The target is a DUF2922 domain-containing protein from Bacilli bacterium.

Target sequence: METIKLQLVFETANGGTYSLYVDNPISAIAEAQTEIMDFANAITDNGVITTKNGKLVALKGVNIISRTVTPVEME

Starting antibody Fv, with the heavy (HC) and light (LC) chains each numbered sequentially: VH: QVQLVESGGGLVKPGGSLRLSCAASGFTFSDDYMSWVRQAPGKGLEWVGRIKDKANGYTTDYAAPVKGRFTFSRDDSKNTLYLQMSSLKTEDTALYYCTTFGIDVDSDGGEYAYWGQGTLVTVSS VL: DIQMTQSPSSLSASVGDRVTITCRASQSISFFLNWYQQKPGKAPKFLIYAASNLAGGVPSRFRGSGSGTDFTLTISSLQPEDFATYYCQQFFKAPWTFGQGTKVEIK

The two are predicted to dock like this:
Amino acid sequence: METIKLQLVFETANGGTYSLYVDNPISAIAEAQTEIMDFANAITDNGVITTKNGKLVALKGVNIISRTVTPVEME
Amino acid sequence: QVQLVESGGGLVKPGGSLRLSCAASGFTFSDDYMSWVRQAPGKGLEWVGRIKDKANGYTTDYAAPVKGRFTFSRDDSKNTLYLQMSSLKTEDTALYYCTTFGIDVDSDGGEYAYWGQGTLVTVSS
Amino acid sequence: DIQMTQSPSSLSASVGDRVTITCRASQSISFFLNWYQQKPGKAPKFLIYAASNLAGGVPSRFRGSGSGTDFTLTISSLQPEDFATYYCQQFFKAPWTFGQGTKVEIK
Repeated sequence: METIKLQLVFETANGGTYSLYVDNPISAIAEAQTEIMDFANAITDNGVITTKNGKLVALKGVNIISRTVTPVEME
Repeated sequence: QVQLVESGGGLVKPGGSLRLSCAASGFTFSDDYMSWVRQAPGKGLEWVGRIKDKANGYTTDYAAPVKGRFTFSRDDSKNTLYLQMSSLKTEDTALYYCTTFGIDVDSDGGEYAYWGQGTLVTVSS
Repeated sequence: DIQMTQSPSSLSASVGDRVTITCRASQSISFFLNWYQQKPGKAPKFLIYAASNLAGGVPSRFRGSGSGTDFTLTISSLQPEDFATYYCQQFFKAPWTFGQGTKVEIK
């Protein structure tokens, strides 16, 4: 079974980073760069997430994380 | 533990004024943006407005139905949020919740939006 | 303003049932959707943020999904404590509007 997450890595106001995860992102993510930037800007501009290191202030990176579980057949 | 305690609700006639308070504890109040959310009896939730922190100039934004009539302020030295209401209308009748704006991650091992229990404002002739 | 429309407005279900509640935004809000649970006489309780992320302490029978304009909250096996009103809220842009609520009642 494969699971895919979009990871958005943000800088925080007082140093450090925070990662926000989006489950099962759409397959056209490379074509959605503008939508990802609009999403990230809305998070930082509106101050909607607060961490122990302050609010999110800038998008630092975007990653695709995939995880595959292959069951071992047991007798 | 986080607490938000609203006070100042009551019965007031249309056109009147009322000031609500929200006392905060258990988190760094001065670092959070704050909101008021209201709920008319038997109805759904309605966002009223948001006030930012000191670093962002305490700027405010309001929902259209209350703009020009409601004013948010905060006193970070007292950990207190205020809502000044004026020109009250019967449609302002609601339970008024004090909330943090957005979500707070990493507090108590979870992601939370903190809410008080609300204070009731009744606007009636 | 972004209108949030929940469906159904109310439903009746039995303990153990799978319950699905939908929330539709009048324009794309990407993944900026929260879900709340509210019991009578209580403040709303935060359930899910960014469409699919469970808040700490929320049982795994709750699941959020969707993006863009169409979102769902699913309760895989309804428990007695799940009878409540559920609200979605967009927080993509001001005003940060709520849906009208979905009341889940015991059948």

Every structure and binding outcome here is a computer prediction, and none has been measured.

## Trial 1: HC Y33F

What happens when HC Y33F removes a hydroxyl from CDR-H1? Predicted binding stays about the same, and the starting design is kept.

The tyrosine rests against G47 and K55 in a target loop. Phenylalanine keeps those contacts and also meets target N46, while the backbone of LC F92 loses its hydrogen bond to that residue. The ring, common to both side chains, seems to matter more here than the hydroxyl.

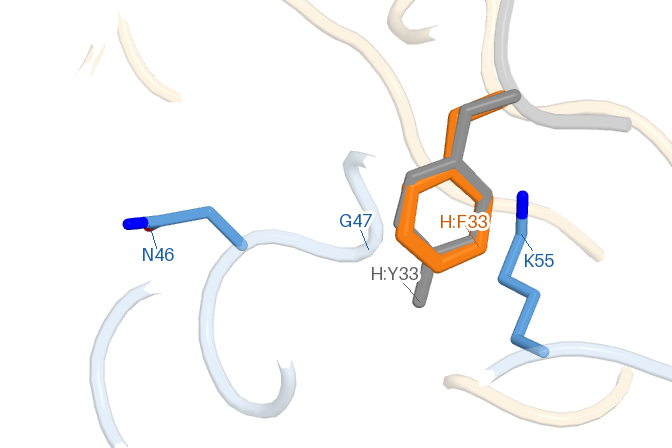
HC Y33F beside target N46, G47 and K55, with the old side chain in gray, the new one in orange and target residues in blue. Dashes in these pictures mark polar contacts in a single prediction; the text goes by what most predictions agree on, which may be fewer bonds.

## Trial 2: HC R50K

How does the design respond to HC R50K, which exchanges one positive side chain for another in CDR-H2? The substitution makes no real difference to predicted binding and is not carried forward.

Arginine hydrogen-bonds to the backbone of target N46, and lysine also finds a hydrogen bond to that residue. Elsewhere, LC F92 gives up its contact with target A42 and its backbone bond to N46. Either long, flexible donor appears able to serve at this position.

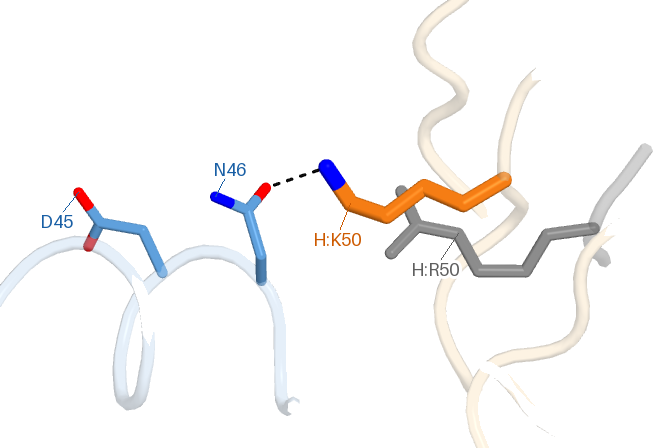
HC R50K with target D45 and N46.

## Trial 3: HC D31I

What follows when HC D31I replaces an acid in CDR-H1 with a branched hydrocarbon? Binding is predicted to improve, and this becomes the best design so far.

The aspartate only grazes target K55, so its charge has little evident use. Isoleucine instead settles against T50 in the same target loop. Threonine carries a methyl group as well as a hydroxyl, and the gain plausibly comes from covering that nonpolar surface with a side chain that sheds water easily.

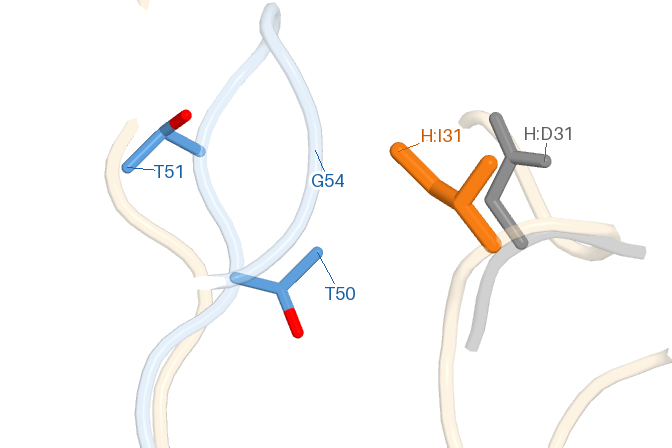
HC D31I with target T50, T51 and G54.

## Trial 4: HC I103T

What is the effect of HC I103T, a smaller and more polar residue in CDR-H3? It is predicted to impair binding severely, so isoleucine stays.

The backbone of HC I103 hydrogen-bonds to the backbones of target V48 and T50, much as neighboring strands pair. With threonine, no reliable bound arrangement emerges, and there are no new contacts to inspect. Threonine has the same backbone groups, which suggests that the pairing also needs support from a larger, nonpolar side chain.

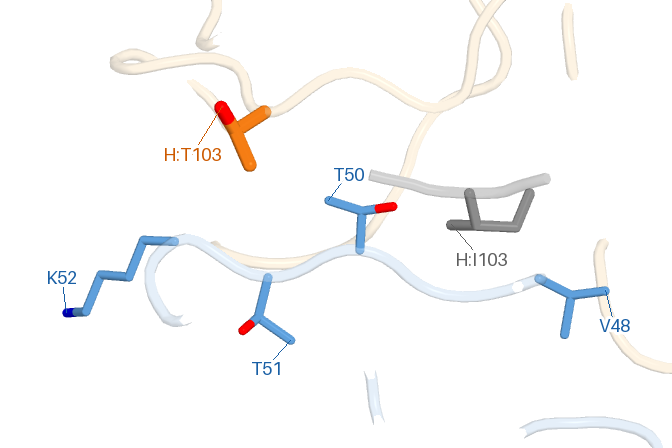
HC I103T laid onto the earlier design's pose, with target V48, T50, T51 and K52.

## Trial 5: LC S30Q

What does a longer polar side chain in CDR-L1, LC S30Q, do? The prediction is for impaired binding, and the substitution is dropped.

Serine hardly reaches F39 on the target's helix, whereas glutamine lies against it. The contacts do not explain the loss, though placing a polar amide beside a hydrophobic ring may cost more than it returns.

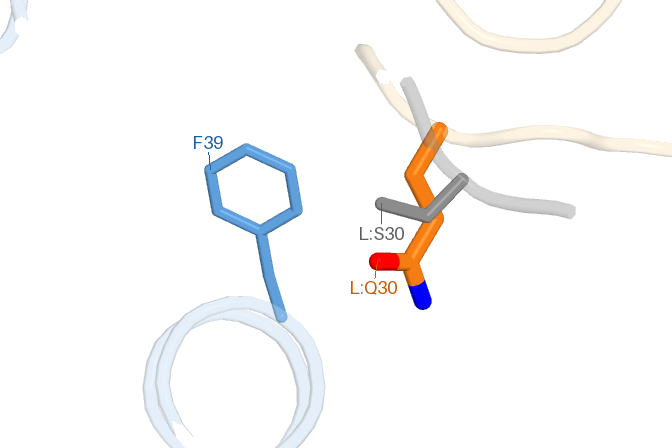
LC S30Q with target F39.

## Trial 6: HC I103G

What happens if HC I103G removes the side chain altogether? Predicted binding is greatly impaired, and the best design so far is unchanged.

Where isoleucine pairs with the backbones of target V48 and T50, the glycine variant cannot be placed on the target with confidence. Glycine offers no side chain to bury and makes a loop more flexible. Either effect could undermine the pairing, in keeping with the threonine result.

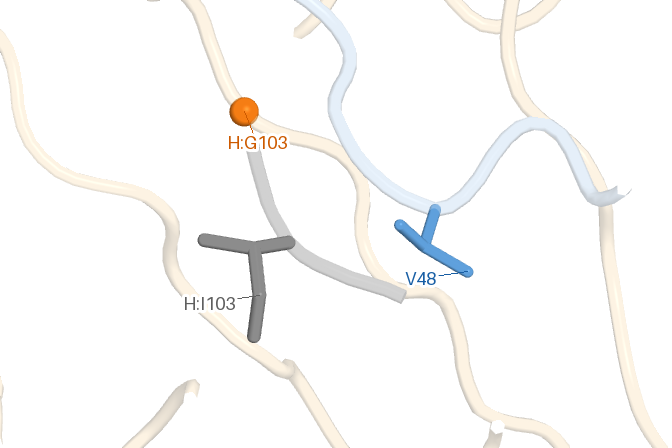
HC I103G laid onto the earlier design's pose, with target V48.

## Trial 7: LC Y49L

How does LC Y49L, which trades an aromatic framework residue for an aliphatic one, fare? It is predicted to impair binding, so the tyrosine is retained.

Tyrosine leans on L20 in a target strand, while leucine contacts target I49 instead. LC S52 gains a hydrogen bond to the backbone of target Y21, and the backbone of LC F91 gains one to target N46, but HC R50 loses its bond to the N46 backbone. The shorter side chain seems to give up useful coverage of L20, and the rearrangement does not compensate.

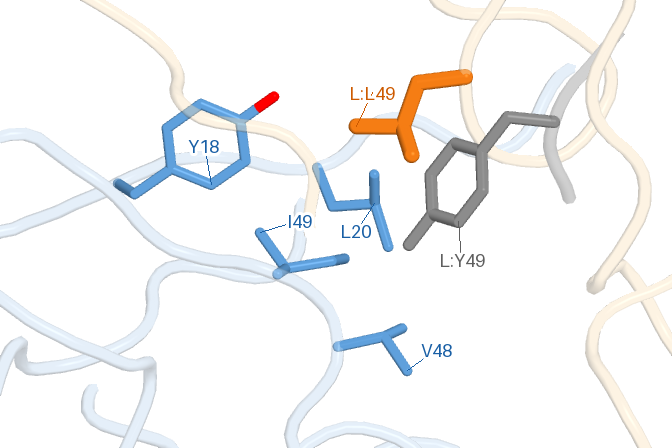
LC Y49L with target Y18, L20, V48 and I49.

## Trial 8: HC E111S

What changes when HC E111S shortens a CDR-H3 side chain and removes its charge? Binding is predicted to be essentially unchanged, and glutamate stays.

Glutamate hydrogen-bonds to target Y18, while serine makes no lasting contact with the target. That bond therefore looks dispensable, perhaps because water can satisfy both partners about as well as they satisfy each other.

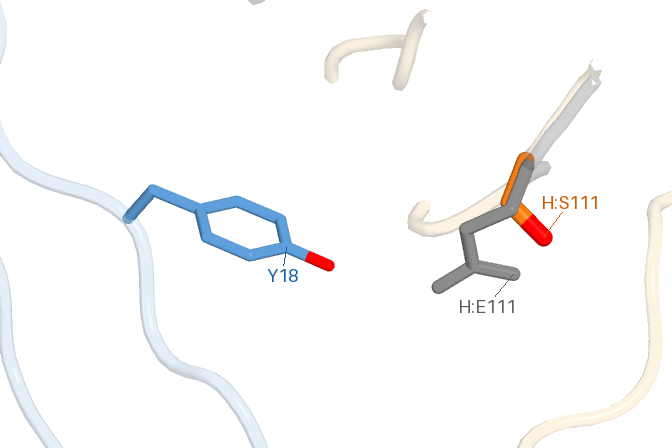
HC E111S with target Y18.

## Trial 9: LC Y49P

What does proline do in the framework, as LC Y49P? A large impairment of binding is predicted, and the variant is set aside.

Tyrosine's contact with target L20 gives way to a complex too uncertain to interpret. Like leucine, proline lacks the reach of the aromatic ring. It also restricts the backbone and removes an amide hydrogen just before CDR-L2, which may account for the heavier penalty.

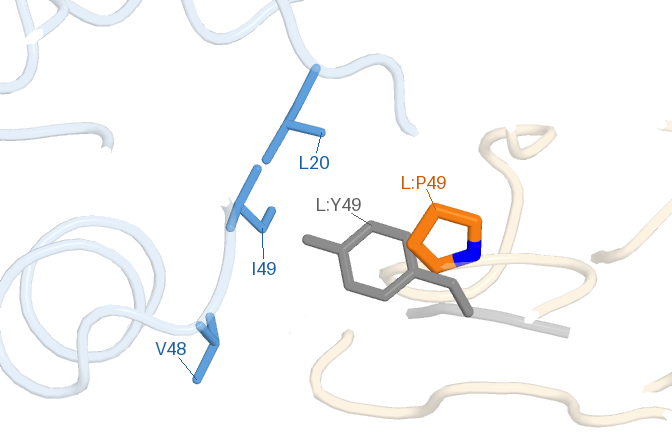
LC Y49P with target L20, V48 and I49.

## Trial 10: HC I31Q

What happens when HC I31Q puts a neutral polar residue in this CDR-H1 position? The substitution is predicted to impair binding, so isoleucine remains.

Isoleucine sits against target T50, but the glutamine variant has no dependable placement on the target. Since isoleucine outperforms both aspartate and glutamine, its advantage probably comes from nonpolar contact and not simply from removing a charge.

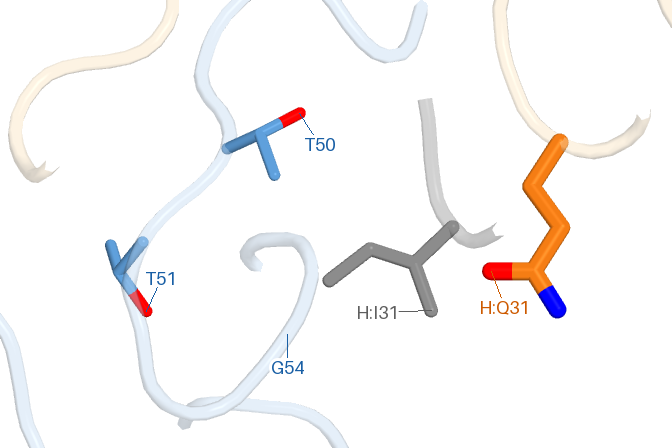
HC I31Q with target T50, T51 and G54.

## Trial 11: HC I103Y

How does a large aromatic residue in CDR-H3, HC I103Y, compare? Predicted binding is sharply impaired, and the substitution is not kept.

The isoleucine design has its backbone pairing with target V48 and T50, while tyrosine yields no trustworthy model of the complex. Size alone is evidently not enough. The ring's shape or its hydroxyl may suit these surroundings poorly, but there are no contacts to settle the matter.

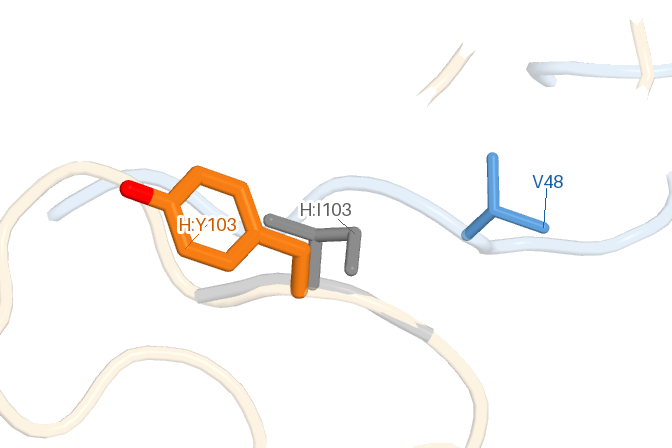
HC I103Y with target V48.

## Trial 12: LC F32A

What follows when LC F32A cuts a CDR-L1 ring back to a methyl group? Binding is predicted to improve greatly, making this the best design so far, with HC D31I still in place.

Phenylalanine touches F39, A42 and I43 on the target's helix, and alanine keeps only F39. Its neighbors, however, gain contacts. LC F91 now meets target F39, and LC S30 lies against target E35 and hydrogen-bonds to its backbone, although HC D32 loses contact with target T50. The bulky ring may have been holding the light chain away from the helix, so that trimming it lets the surrounding residues fit better.

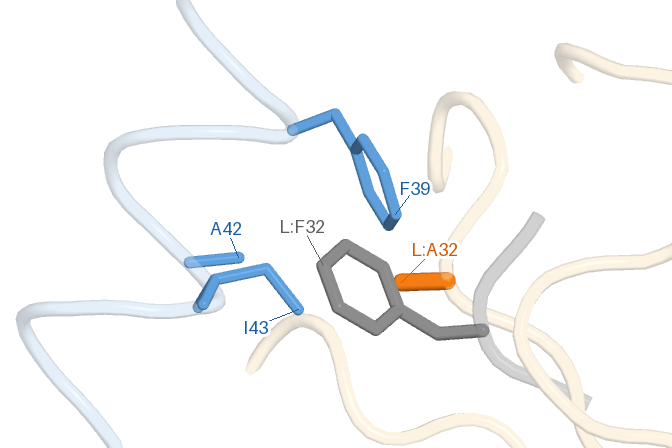
LC F32A with target F39, A42 and I43.

## Trial 13: HC I103W

With LC A32 present, what does HC I103W do? Predicted binding improves, and tryptophan joins the best design so far.

Isoleucine pairs with the backbones of target V48 and T50, and also contacts target I49. Tryptophan preserves all of this and adds close contact with V48. Its broad, mostly nonpolar indole plausibly covers these aliphatic residues more fully. The earlier tyrosine trial had LC F32, so the contrast could reflect the changed light chain as well as the different ring.

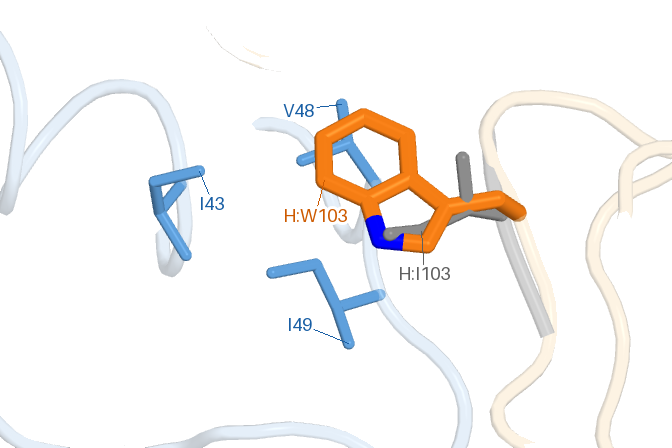
HC I103W with target I43, V48 and I49.

## Trial 14: HC G102Y

What is the effect of HC G102Y, which adds a ring next to the tryptophan? It is predicted to impair binding, and glycine is kept.

Glycine just brushes target V48. Tyrosine lies against target T50, while HC I31 loses its contact there. HC R50 also loses its hydrogen bond to the backbone of target N46, and HC F101 parts from that residue. In return, HC D32 forms a salt bridge with target K55, HC W103 reaches target I43, and HC D106 meets target K52. The added bulk seems to displace contacts worth more than the new ones.

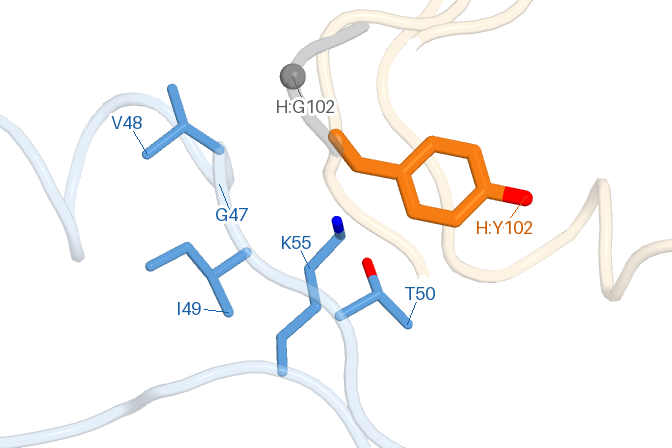
HC G102Y with target G47, V48, I49, T50 and K55.

## Trial 15: HC W103Y

How does tyrosine compare directly with tryptophan, through HC W103Y? Binding is predicted to be impaired, so tryptophan stays.

Tyrosine now holds the backbone pairing with target V48 and T50, but lacks tryptophan's close fit against V48 and I49. HC D32 trades its hydrogen bond to target T50 for a salt bridge with target K55, and HC D106 contacts target T51 and bonds to the backbone of target K52. HC I31 leaves T50, and HC E111 loses its bond to target Y18. The new polar contacts apparently cannot replace the lost nonpolar coverage.

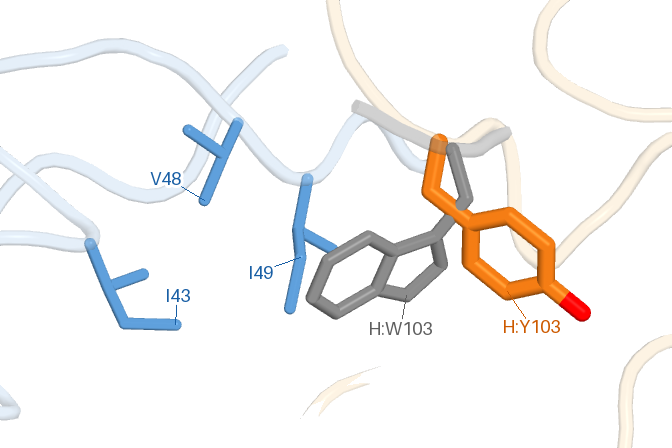
HC W103Y with target I43, V48 and I49.

## The final design

The best design overall carries HC D31I, LC F32A and HC I103W. It is predicted to bind far better than the starting design, with a confidently modelled interface.

Final sequence: VH: QVQLVESGGGLVKPGGSLRLSCAASGFTFSIDYMSWVRQAPGKGLEWVGRIKDKANGYTTDYAAPVKGRFTFSRDDSKNTLYLQMSSLKTEDTALYYCTTFGWDVDSDGGEYAYWGQGTLVTVSS VL: DIQMTQSPSSLSASVGDRVTITCRASQSISFALNWYQQKPGKAPKFLIYAASNLAGGVPSRFRGSGSGTDFTLTISSLQPEDFATYYCQQFFKAPWTFGQGTKVEIK

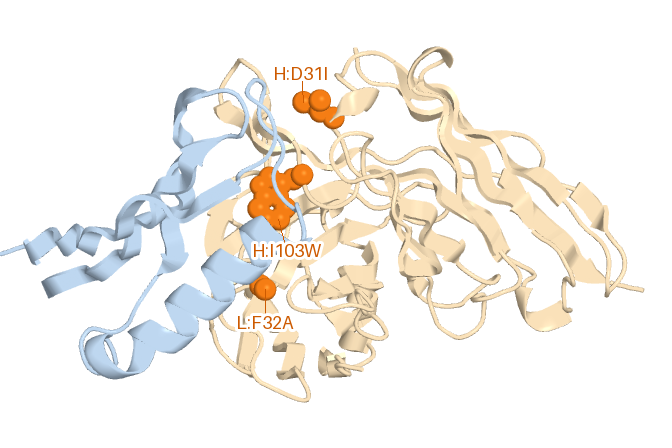
The final complex, with the target in pale blue, the binder in pale orange and side chains that differ from the start as orange spheres.

## What this target wants from a binder

At the target loop from V48 to T51, the predictions favor backbone pairing supported by nonpolar side chains. HC W103 and HC V105 supply the pairing, tryptophan covers target V48 and I49, and HC I31 covers target T50. Threonine, glycine and tyrosine are disfavored at HC 103, as are aspartate and glutamine at HC 31 and tyrosine in place of HC G102.

Along the target's helix, the predictions favor small residues at LC 30 and LC 32, with the aromatic LC F31, F91 and F92 providing much of the contact, though those rings were not varied. Against target L20, they favor tyrosine at LC 49 over leucine and especially proline. Near target N46, either aromatic residue tried at HC 33 and either basic donor at HC 50 is tolerated, and the bond from HC E111 to target Y18 appears optional. Throughout, the predictions discourage adding bulk or polar contacts at the expense of a close nonpolar fit.